Engineer: The target is a carph-isopro domain-containing protein from an unclassified Methylobacterium, possibly just one domain of it: MSKVKGIIDRFDSAYEVARALNLRNTTQVAQMIKRDSIPAWHWVRLVEAGKERGIVITFEELARMHARPTLTTARPIQLAH

The starting binder is an antibody Fv, numbered sequentially along each chain: VH: QVQLQQSDAELVKPGASVKISCKASGYTYGYPYIHWVKQKPEQGLEWIGYINIKTGNTKYNEKFKGKATLTADKSSSTAYMQLNSLTSEDSAVYFCKMGPESYWGQGTTLTVSS VL: DIVMTQSQKFMSTSLGNRVSVTCKASQNVGDDVAWFQQKPGQSPKTLIYSADLRYSGVPDRFTGSGSGTDFTLTINNVQSEDLAEYFCQQSENGPKTFGGGTKLEIK

Folding the sequences together gives this model.
Amino acid sequence: MSKVKGIIDRFDSAYEVARALNLRNTTQVAQMIKRDSIPAWHWVRLVEAGKERGIVITFEELARMHARPTLTTARPIQLAH
Amino acid sequence: QVQLQQSDAELVKPGASVKISCKASGYTYGYPYIHWVKQKPEQGLEWIGYINIKTGNTKYNEKFKGKATLTADKSSSTAYMQLNSLTSEDSAVYFCKMGPESYWGQGTTLTVSS
Amino acid sequence: DIVMTQSQKFMSTSLGNRVSVTCKASQNVGDDVAWFQQKPGQSPKTLIYSADLRYSGVPDRFTGSGSGTDFTLTINNVQSEDLAEYFCQQSENGPKTFGGGTKLEIK
Repeated sequence: MSKVKGIIDRFDSAYEVARALNLRNTTQVAQMIKRDSIPAWHWVRLVEAGKERGIVITFEELARMHARPTLTTARPIQLAH
Repeated sequence: QVQLQQSDAELVKPGASVKISCKASGYTYGYPYIHWVKQKPEQGLEWIGYINIKTGNTKYNEKFKGKATLTADKSSSTAYMQLNSLTSEDSAVYFCKMGPESYWGQGTTLTVSS
Repeated sequence: DIVMTQSQKFMSTSLGNRVSVTCKASQNVGDDVAWFQQKPGQSPKTLIYSADLRYSGVPDRFTGSGSGTDFTLTINNVQSEDLAEYFCQQSENGPKTFGGGTKLEIK
């Protein structure tokens, strides 16, 4: 399941998420789910909207969802020479 | 894994009231909304409304205001739907669900018969 | 209220065939459409969300398409376990509303 889908499902609807993020409609929410990414400029409003509704969403959680692998899974950088 | 367990089928007379329960168990982190849906035999589904079990906030389909009353017991993770002034039109299977599209209870059959 | 219309109440097909179930919204609902499968005697199960995304564990022979007002659930390589009723649902605006359902029979 998409990690973003897991966040969106905590709300009563994708419509409520679109309203909280001041989006015109739910298409942008659907695109976030499809890309499995929430643009960072939405994070503050998303966390605040969650608090208003008894939904826990943290900035750490959002950051980890968007982080690149940090350890042995990283590919070595190839030097020109 | 989330599971939603609903109360048993009910056979009741017109004019009575009934209270259907929906108990959530398993991993329910972050899913405070329980939605209720009515399904009549050989007909479509109707959304009744929701309750936020953490805040107590409700929203109703206008069609069901006065017919349905949604409550919750946060400590037991149980949502309730009371249906009042029952008529044969209320005979249906009633589902609870958690999340917009994710988890459904098994359904509770209500039969209103004289 | 937004009316979701599934014009075909019944469809009949054979194993291995491709079928398409359609749903029309009375006004623009963007991509906020889900498709559910309900087998006899069971509760509904989510197949598709956001018009064209498969829910976890749903076989890729189920595909969703459409945007705005016209939506389609396509079942490729129909299997015997696909005997069910299929519903669309919008959650874009107003009370959530469902299509009337399409019953799929397997010969």

Where is the site?

Analyst: It covers helices bearing target Lys5, Asp9, Thr26 and Lys34, and loops bearing Asp12 and Gly54. All structures and binding outcomes here are computed, not measured.

Engineer: Heavy Tyr29 has no steady target contact. Would swapping tyrosine 29 to threonine change binding?

Analyst: Predicted binding is essentially unchanged. Threonine makes no steady contact either, and the parent sequence stays.

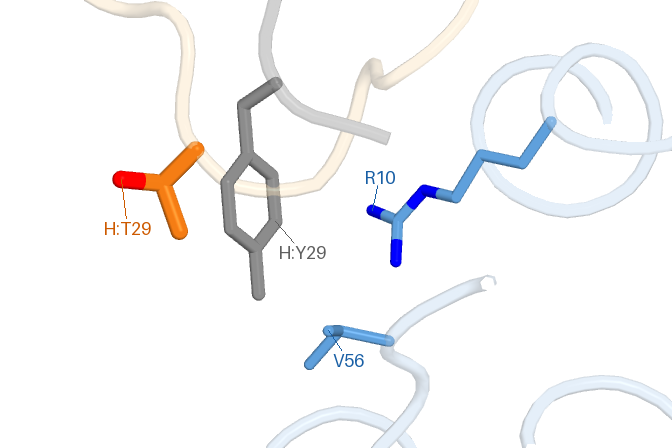
Heavy tyrosine 29 to threonine near target Arg10 and Val56, with old side chain gray, new orange and target blue. Each close-up shows one of several predicted models, with close polar atoms joined by dashes; some don't hold up in repeat predictions, and the text doesn't count them.

Engineer: Heavy Thr55 grazes target Gly54. What is the net effect of threonine 55 to tyrosine?

Analyst: A predicted loss. The mutant has no reliable pose; perhaps the ring is too bulky beside that loop.

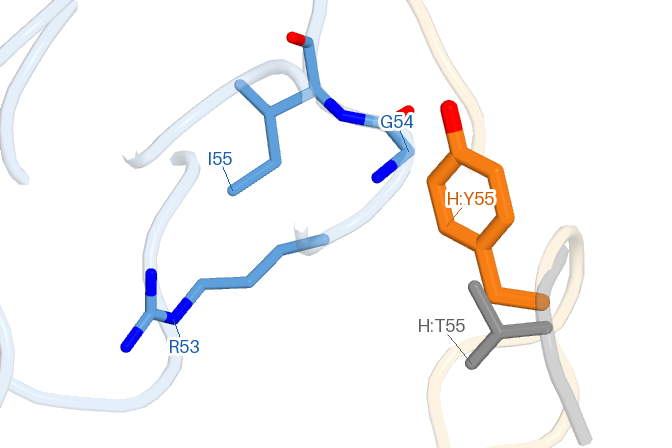
Heavy threonine 55 to tyrosine, overlaid on the earlier pose, near target Arg53, Gly54 and Ile55.

Engineer: Are heavy lysine 54 to glycine and glycine 99 to arginine bad news? Neither old residue steadily touches the target.

Analyst: No, predicted binding improves, making this the parent sequence. Arg99, though near target Lys5's positive charge, forms a salt bridge with target Asp9 and hydrogen-bonds to the Phe11 and Asp12 backbone. The pose shifts, giving heavy Tyr29 and Tyr31 backbone bonds to target Val56 and Gly54. Heavy Gly54 makes no steady contact, and the swaps' contributions are not separated.

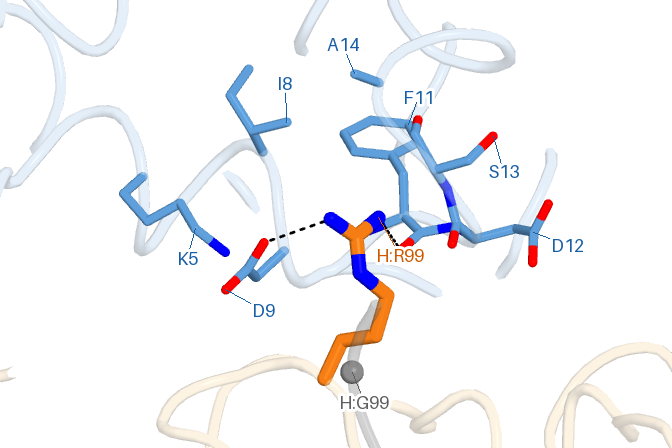
Heavy glycine 99 to arginine near target Lys5, Asp9, Phe11 and Asp12.

Engineer: Does heavy arginine 99 to threonine, replacing that bridge to target Asp9, sacrifice strength?

Analyst: Yes, predicted strength falls sharply, with no dependable pose. Arginine's reach and charge probably anchor this loop.

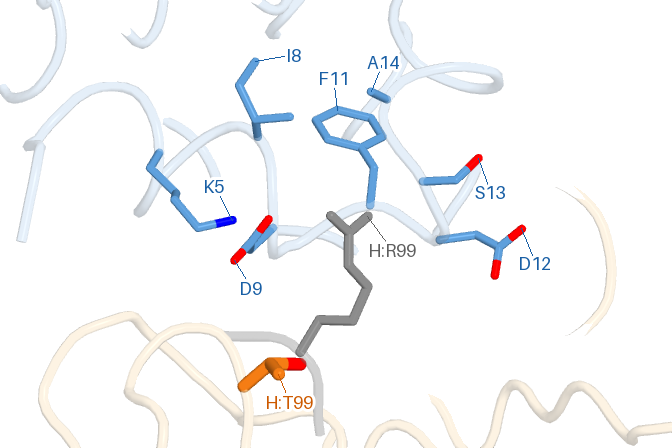
Heavy arginine 99 to threonine near target Asp9 and Asp12.

Engineer: Heavy His35 brushes target Asp12, and heavy Pro100 rests against target Asp9. Would histidine 35 to aspartate with proline 100 to lysine strengthen the grip?

Analyst: No, the modelled grip is far weaker and the pose uncertain. Aspartate may repel target Asp12, but either swap could be responsible.

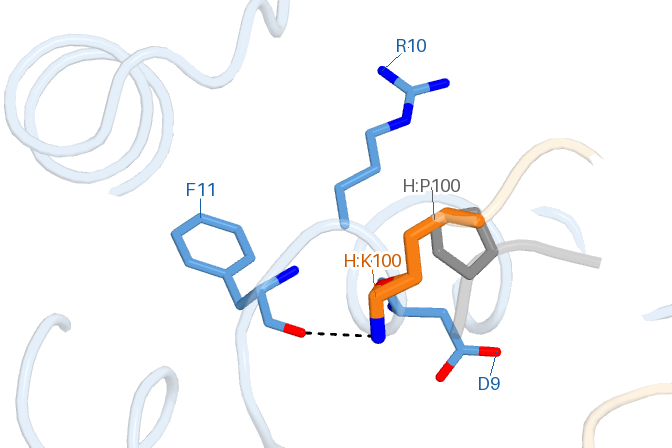
Heavy proline 100 to lysine near target Asp9, Arg10 and Phe11.

Engineer: Would heavy proline 100 to alanine with light aspartate 31 to tyrosine bind differently? The proline contacts target Asp9; the aspartate now pairs with target Lys34.

Analyst: Yes, more strongly in the prediction, and both swaps enter the parent sequence. Ala100 bonds backbone to backbone with target Asp9, plausibly using the amide hydrogen proline lacks. Light Tyr31 lies against target Ala30 and Lys34. Either or both may help.

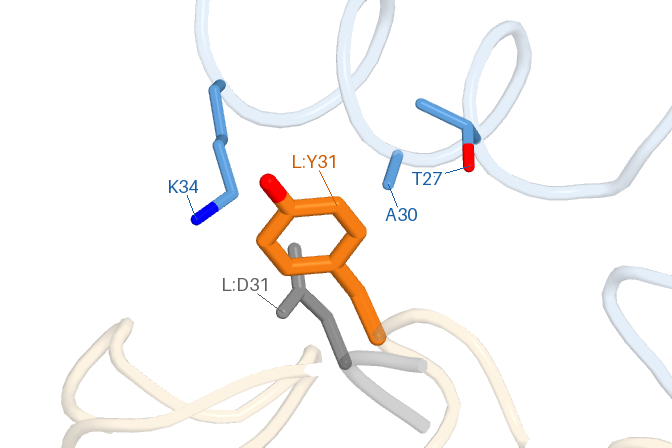
Light aspartate 31 to tyrosine near target Thr27, Ala30 and Lys34.

Engineer: What is the net effect of heavy alanine 100 to serine with light serine 50 to glycine? The alanine bonds to target Asp9; the serine skims target Ile33 and Lys34.

Analyst: A large predicted loss. Heavy Ser100 lacks the backbone bond, light Gly50 has no steady contact, and heavy Tyr33 loses its bond to target Glu16. The blame cannot be divided.

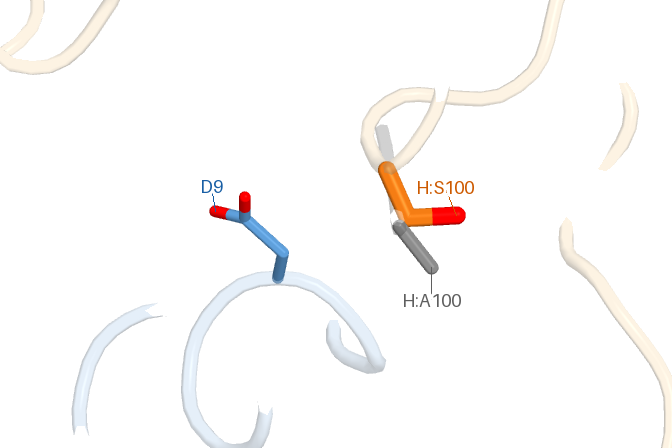
Heavy alanine 100 to serine near target Asp9.

Engineer: Heavy Tyr31 holds target Gly54, and heavy Arg99 bridges to target Asp9. Are tyrosine 31 to arginine and arginine 99 to proline bad news?

Analyst: Yes, predicted binding is much weaker. Arg31 finds no steady partner, Pro99 cannot form the salt bridge, and heavy Tyr29 and Tyr50 lose hydrogen bonds too.

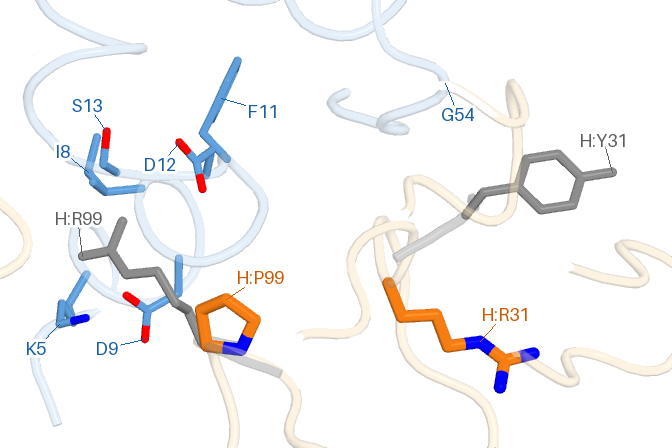
Heavy tyrosine 31 to arginine and arginine 99 to proline near target Asp9, Asp12 and Gly54.

Engineer: Do heavy tyrosine 29 to leucine and tyrosine 33 to tryptophan sacrifice strength? The first contacts target Arg10 and Val56, the second target Phe11, Asp12 and Glu16.

Analyst: Yes, heavily in the prediction, and no trustworthy pose emerges. Tryptophan may crowd the site, though Tyr29, engaged since the pose shifted, could also matter.

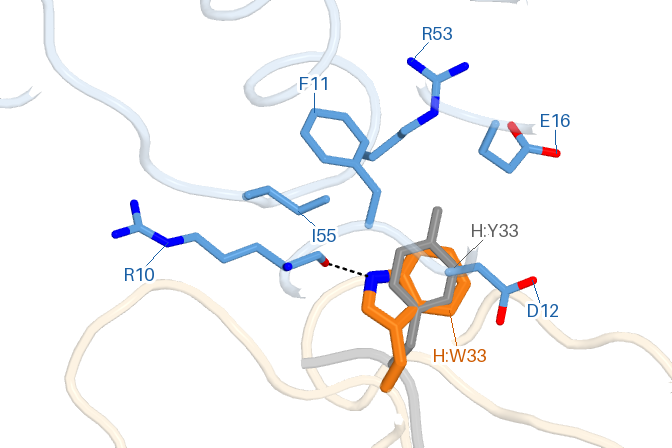
Heavy tyrosine 33 to tryptophan near target Phe11, Asp12 and Glu16.

Engineer: Light Glu92 hydrogen-bonds to target Thr26. Would glutamate 92 to tyrosine tighten the grip?

Analyst: No, the expected grip weakens. The ring only grazes target Tyr15 and Thr26, apparently a poor trade for that bond.

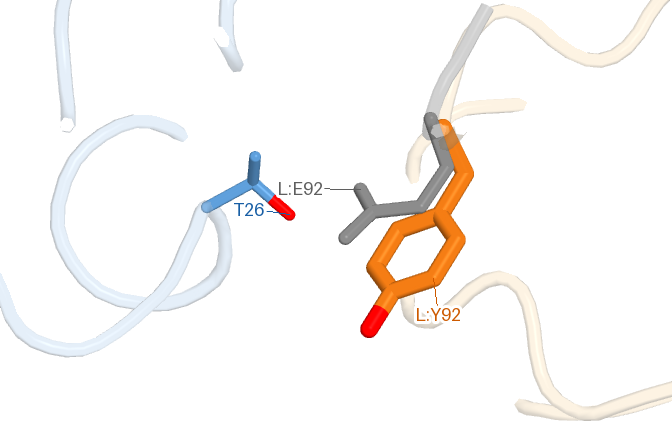
Light glutamate 92 to tyrosine near target Thr26.

Engineer: Light Gly94 has no steady target contact. Would glycine 94 to proline alter binding?

Analyst: Yes, predicted binding is stronger, giving a new parent sequence. Proline makes no steady contact itself but may stiffen the loop. Light Glu92 moves its bond from target Thr26 to the Ala14 backbone, while light Asp32 picks up target Thr26. Heavy Tyr33 and Ala100 shed some contact.

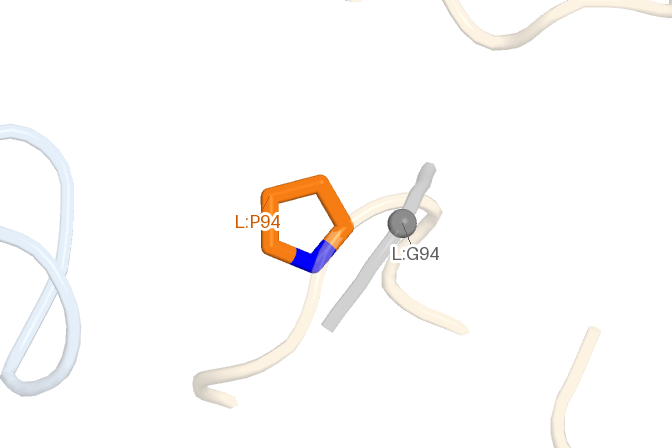
Light glycine 94 to proline, with no target residue close enough to draw.

Engineer: Heavy His35 now sits against target Asp12. What is the net effect of histidine 35 to arginine?

Analyst: A large computed loss, despite a new salt bridge to target Asp12. Light Tyr31, Asp32 and Tyr49 lose contacts, so the longer side chain may displace the light chain.

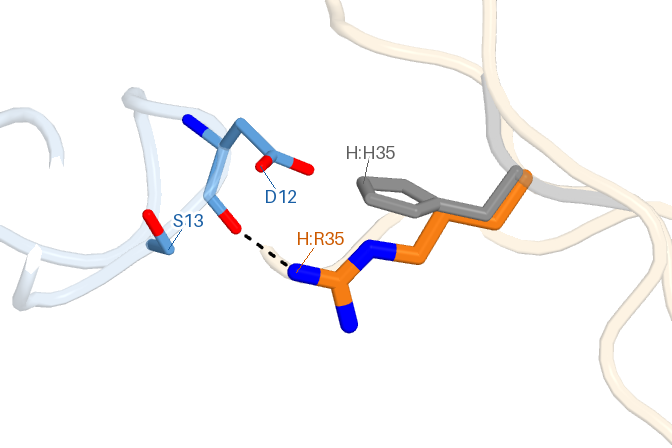
Heavy histidine 35 to arginine near target Asp12 and Ser13.

Engineer: Heavy Tyr50 also leans on target Asp12. Is tyrosine 50 to arginine bad news?

Analyst: Yes, predicted binding drops steeply. Arginine bridges to target Asp12, and light Glu92 returns from target Ala14 to Thr26. These contacts don't readily explain the drop.

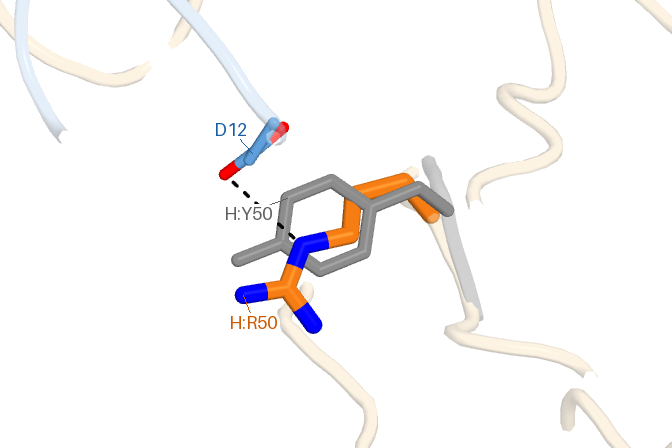
Heavy tyrosine 50 to arginine near target Asp12.

Engineer: Do heavy arginine 99 to histidine and light aspartate 52 to tryptophan sacrifice strength? The old residues form salt bridges with target Asp9 and Lys34, respectively.

Analyst: Yes, modelled strength is far lower. His99 bonds to target Asp12's backbone and Trp52 rests on target Lys34, but both bridges vanish, which probably outweighs that.

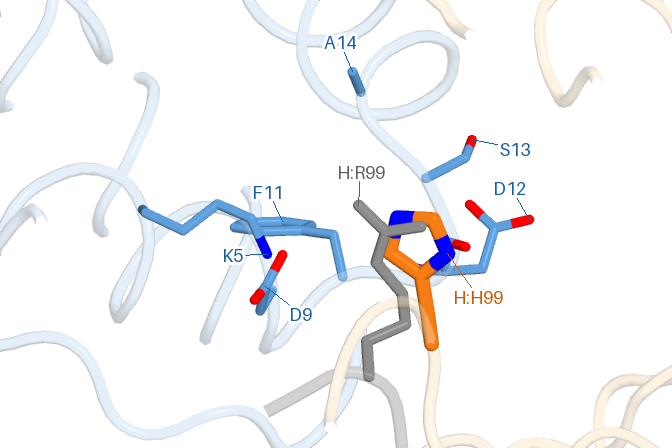
Heavy arginine 99 to histidine near target Asp9, Asp12 and Ser13.

Engineer: Light Asp52 pairs with target Lys34, and light Glu92 bonds to target Ala14. Would aspartate 52 to serine with glutamate 92 to tyrosine strengthen the grip?

Analyst: No, it weakens greatly in the prediction. Ser52 has no steady contact and Tyr92 only skims the surface. That tyrosine hurt an earlier parent sequence by itself, so serine's share is unclear.

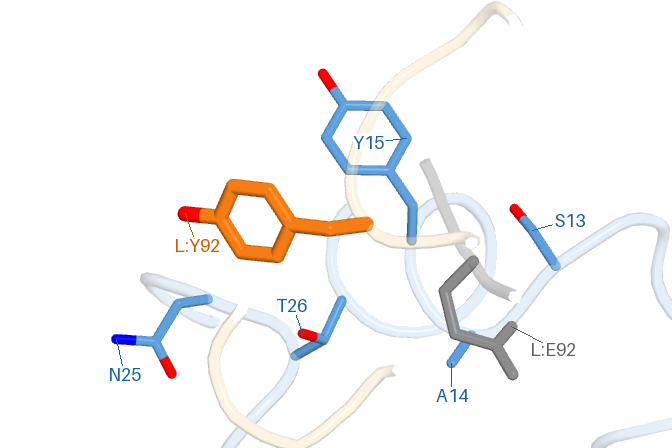
Light glutamate 92 to tyrosine near target Ala14, Tyr15, Asn25 and Thr26.

Engineer: Would heavy tyrosine 27 to arginine with light aspartate 32 to asparagine bind differently? The tyrosine brushes target Arg10; the aspartate bonds to target Thr26.

Analyst: Yes, far more weakly, as computed. Asn32 keeps the bond, but Arg27 has no steady contact, and heavy Tyr29 and Tyr31 lose their backbone bonds. Their loop may be distorted, though neither swap is isolated.

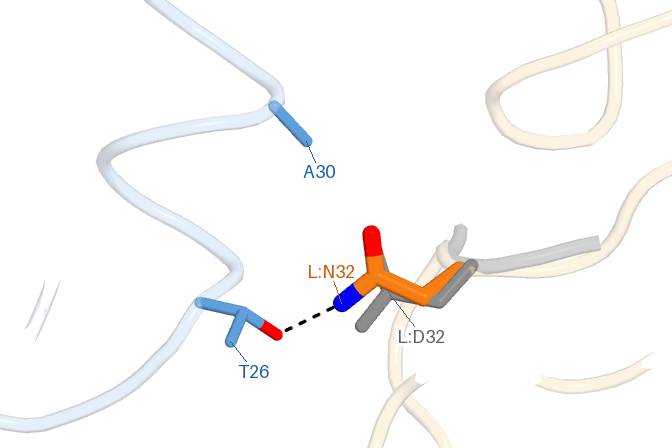
Light aspartate 32 to asparagine near target Thr26 and Ala30.

Engineer: Light Tyr31 covers target Thr27, Ala30 and Lys34, while light Glu92 holds target Ala14. What is the net effect of tyrosine 31 to glutamine with glutamate 92 to glutamine?

Analyst: A large predicted loss. Light Gln31 merely grazes target Lys34, and Gln92 bonds to target Thr26 instead. Lost aromatic packing or lost charge could explain it.

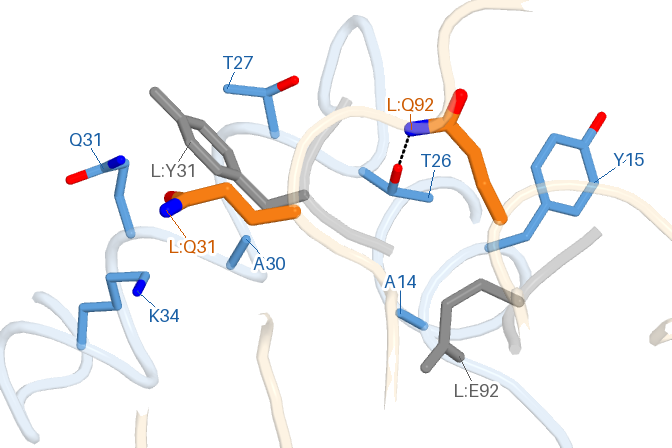
Light tyrosine 31 and glutamate 92, each to glutamine, near target Ala14, Thr26, Ala30 and Lys34.

Engineer: Which design is best overall?

Analyst: The one carrying heavy Gly54, Arg99 and Ala100 with light Tyr31 and Pro94. Its modelled interface is confident, and its predicted binding far exceeds the start's: VH: QVQLQQSDAELVKPGASVKISCKASGYTYGYPYIHWVKQKPEQGLEWIGYINIGTGNTKYNEKFKGKATLTADKSSSTAYMQLNSLTSEDSAVYFCKMRAESYWGQGTTLTVSS VL: DIVMTQSQKFMSTSLGNRVSVTCKASQNVGYDVAWFQQKPGQSPKTLIYSADLRYSGVPDRFTGSGSGTDFTLTINNVQSEDLAEYFCQQSENPPKTFGGGTKLEIK

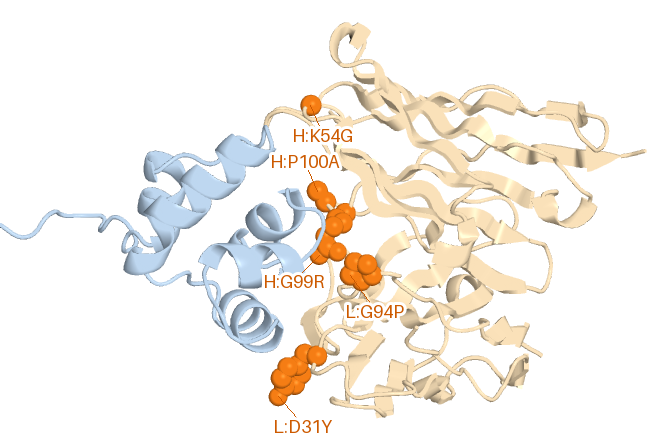
The final complex, target pale blue and binder pale orange, with changed side chains as orange spheres.

Engineer: What does this target want from a binder?

Analyst: The predictions favor a long, positive arginine at heavy 99 facing target Asp9, and rings at heavy 33, 35 and 50 around target Asp12. Heavy Tyr29 and Tyr31 hold the target's Gly54 to Val56 loop through backbone bonds. On the light chain, they favor an aromatic at 31 against the target's Ala30 helix, an acid at 52 for target Lys34, glutamate at 92 and proline at 94, although the preferences at 31 and 52 rest on paired swaps.

They disfavor replacing heavy Arg99, putting tyrosine at heavy 55 or light 92, and adding arginine at heavy 35 or 50, even though it forms a salt bridge there.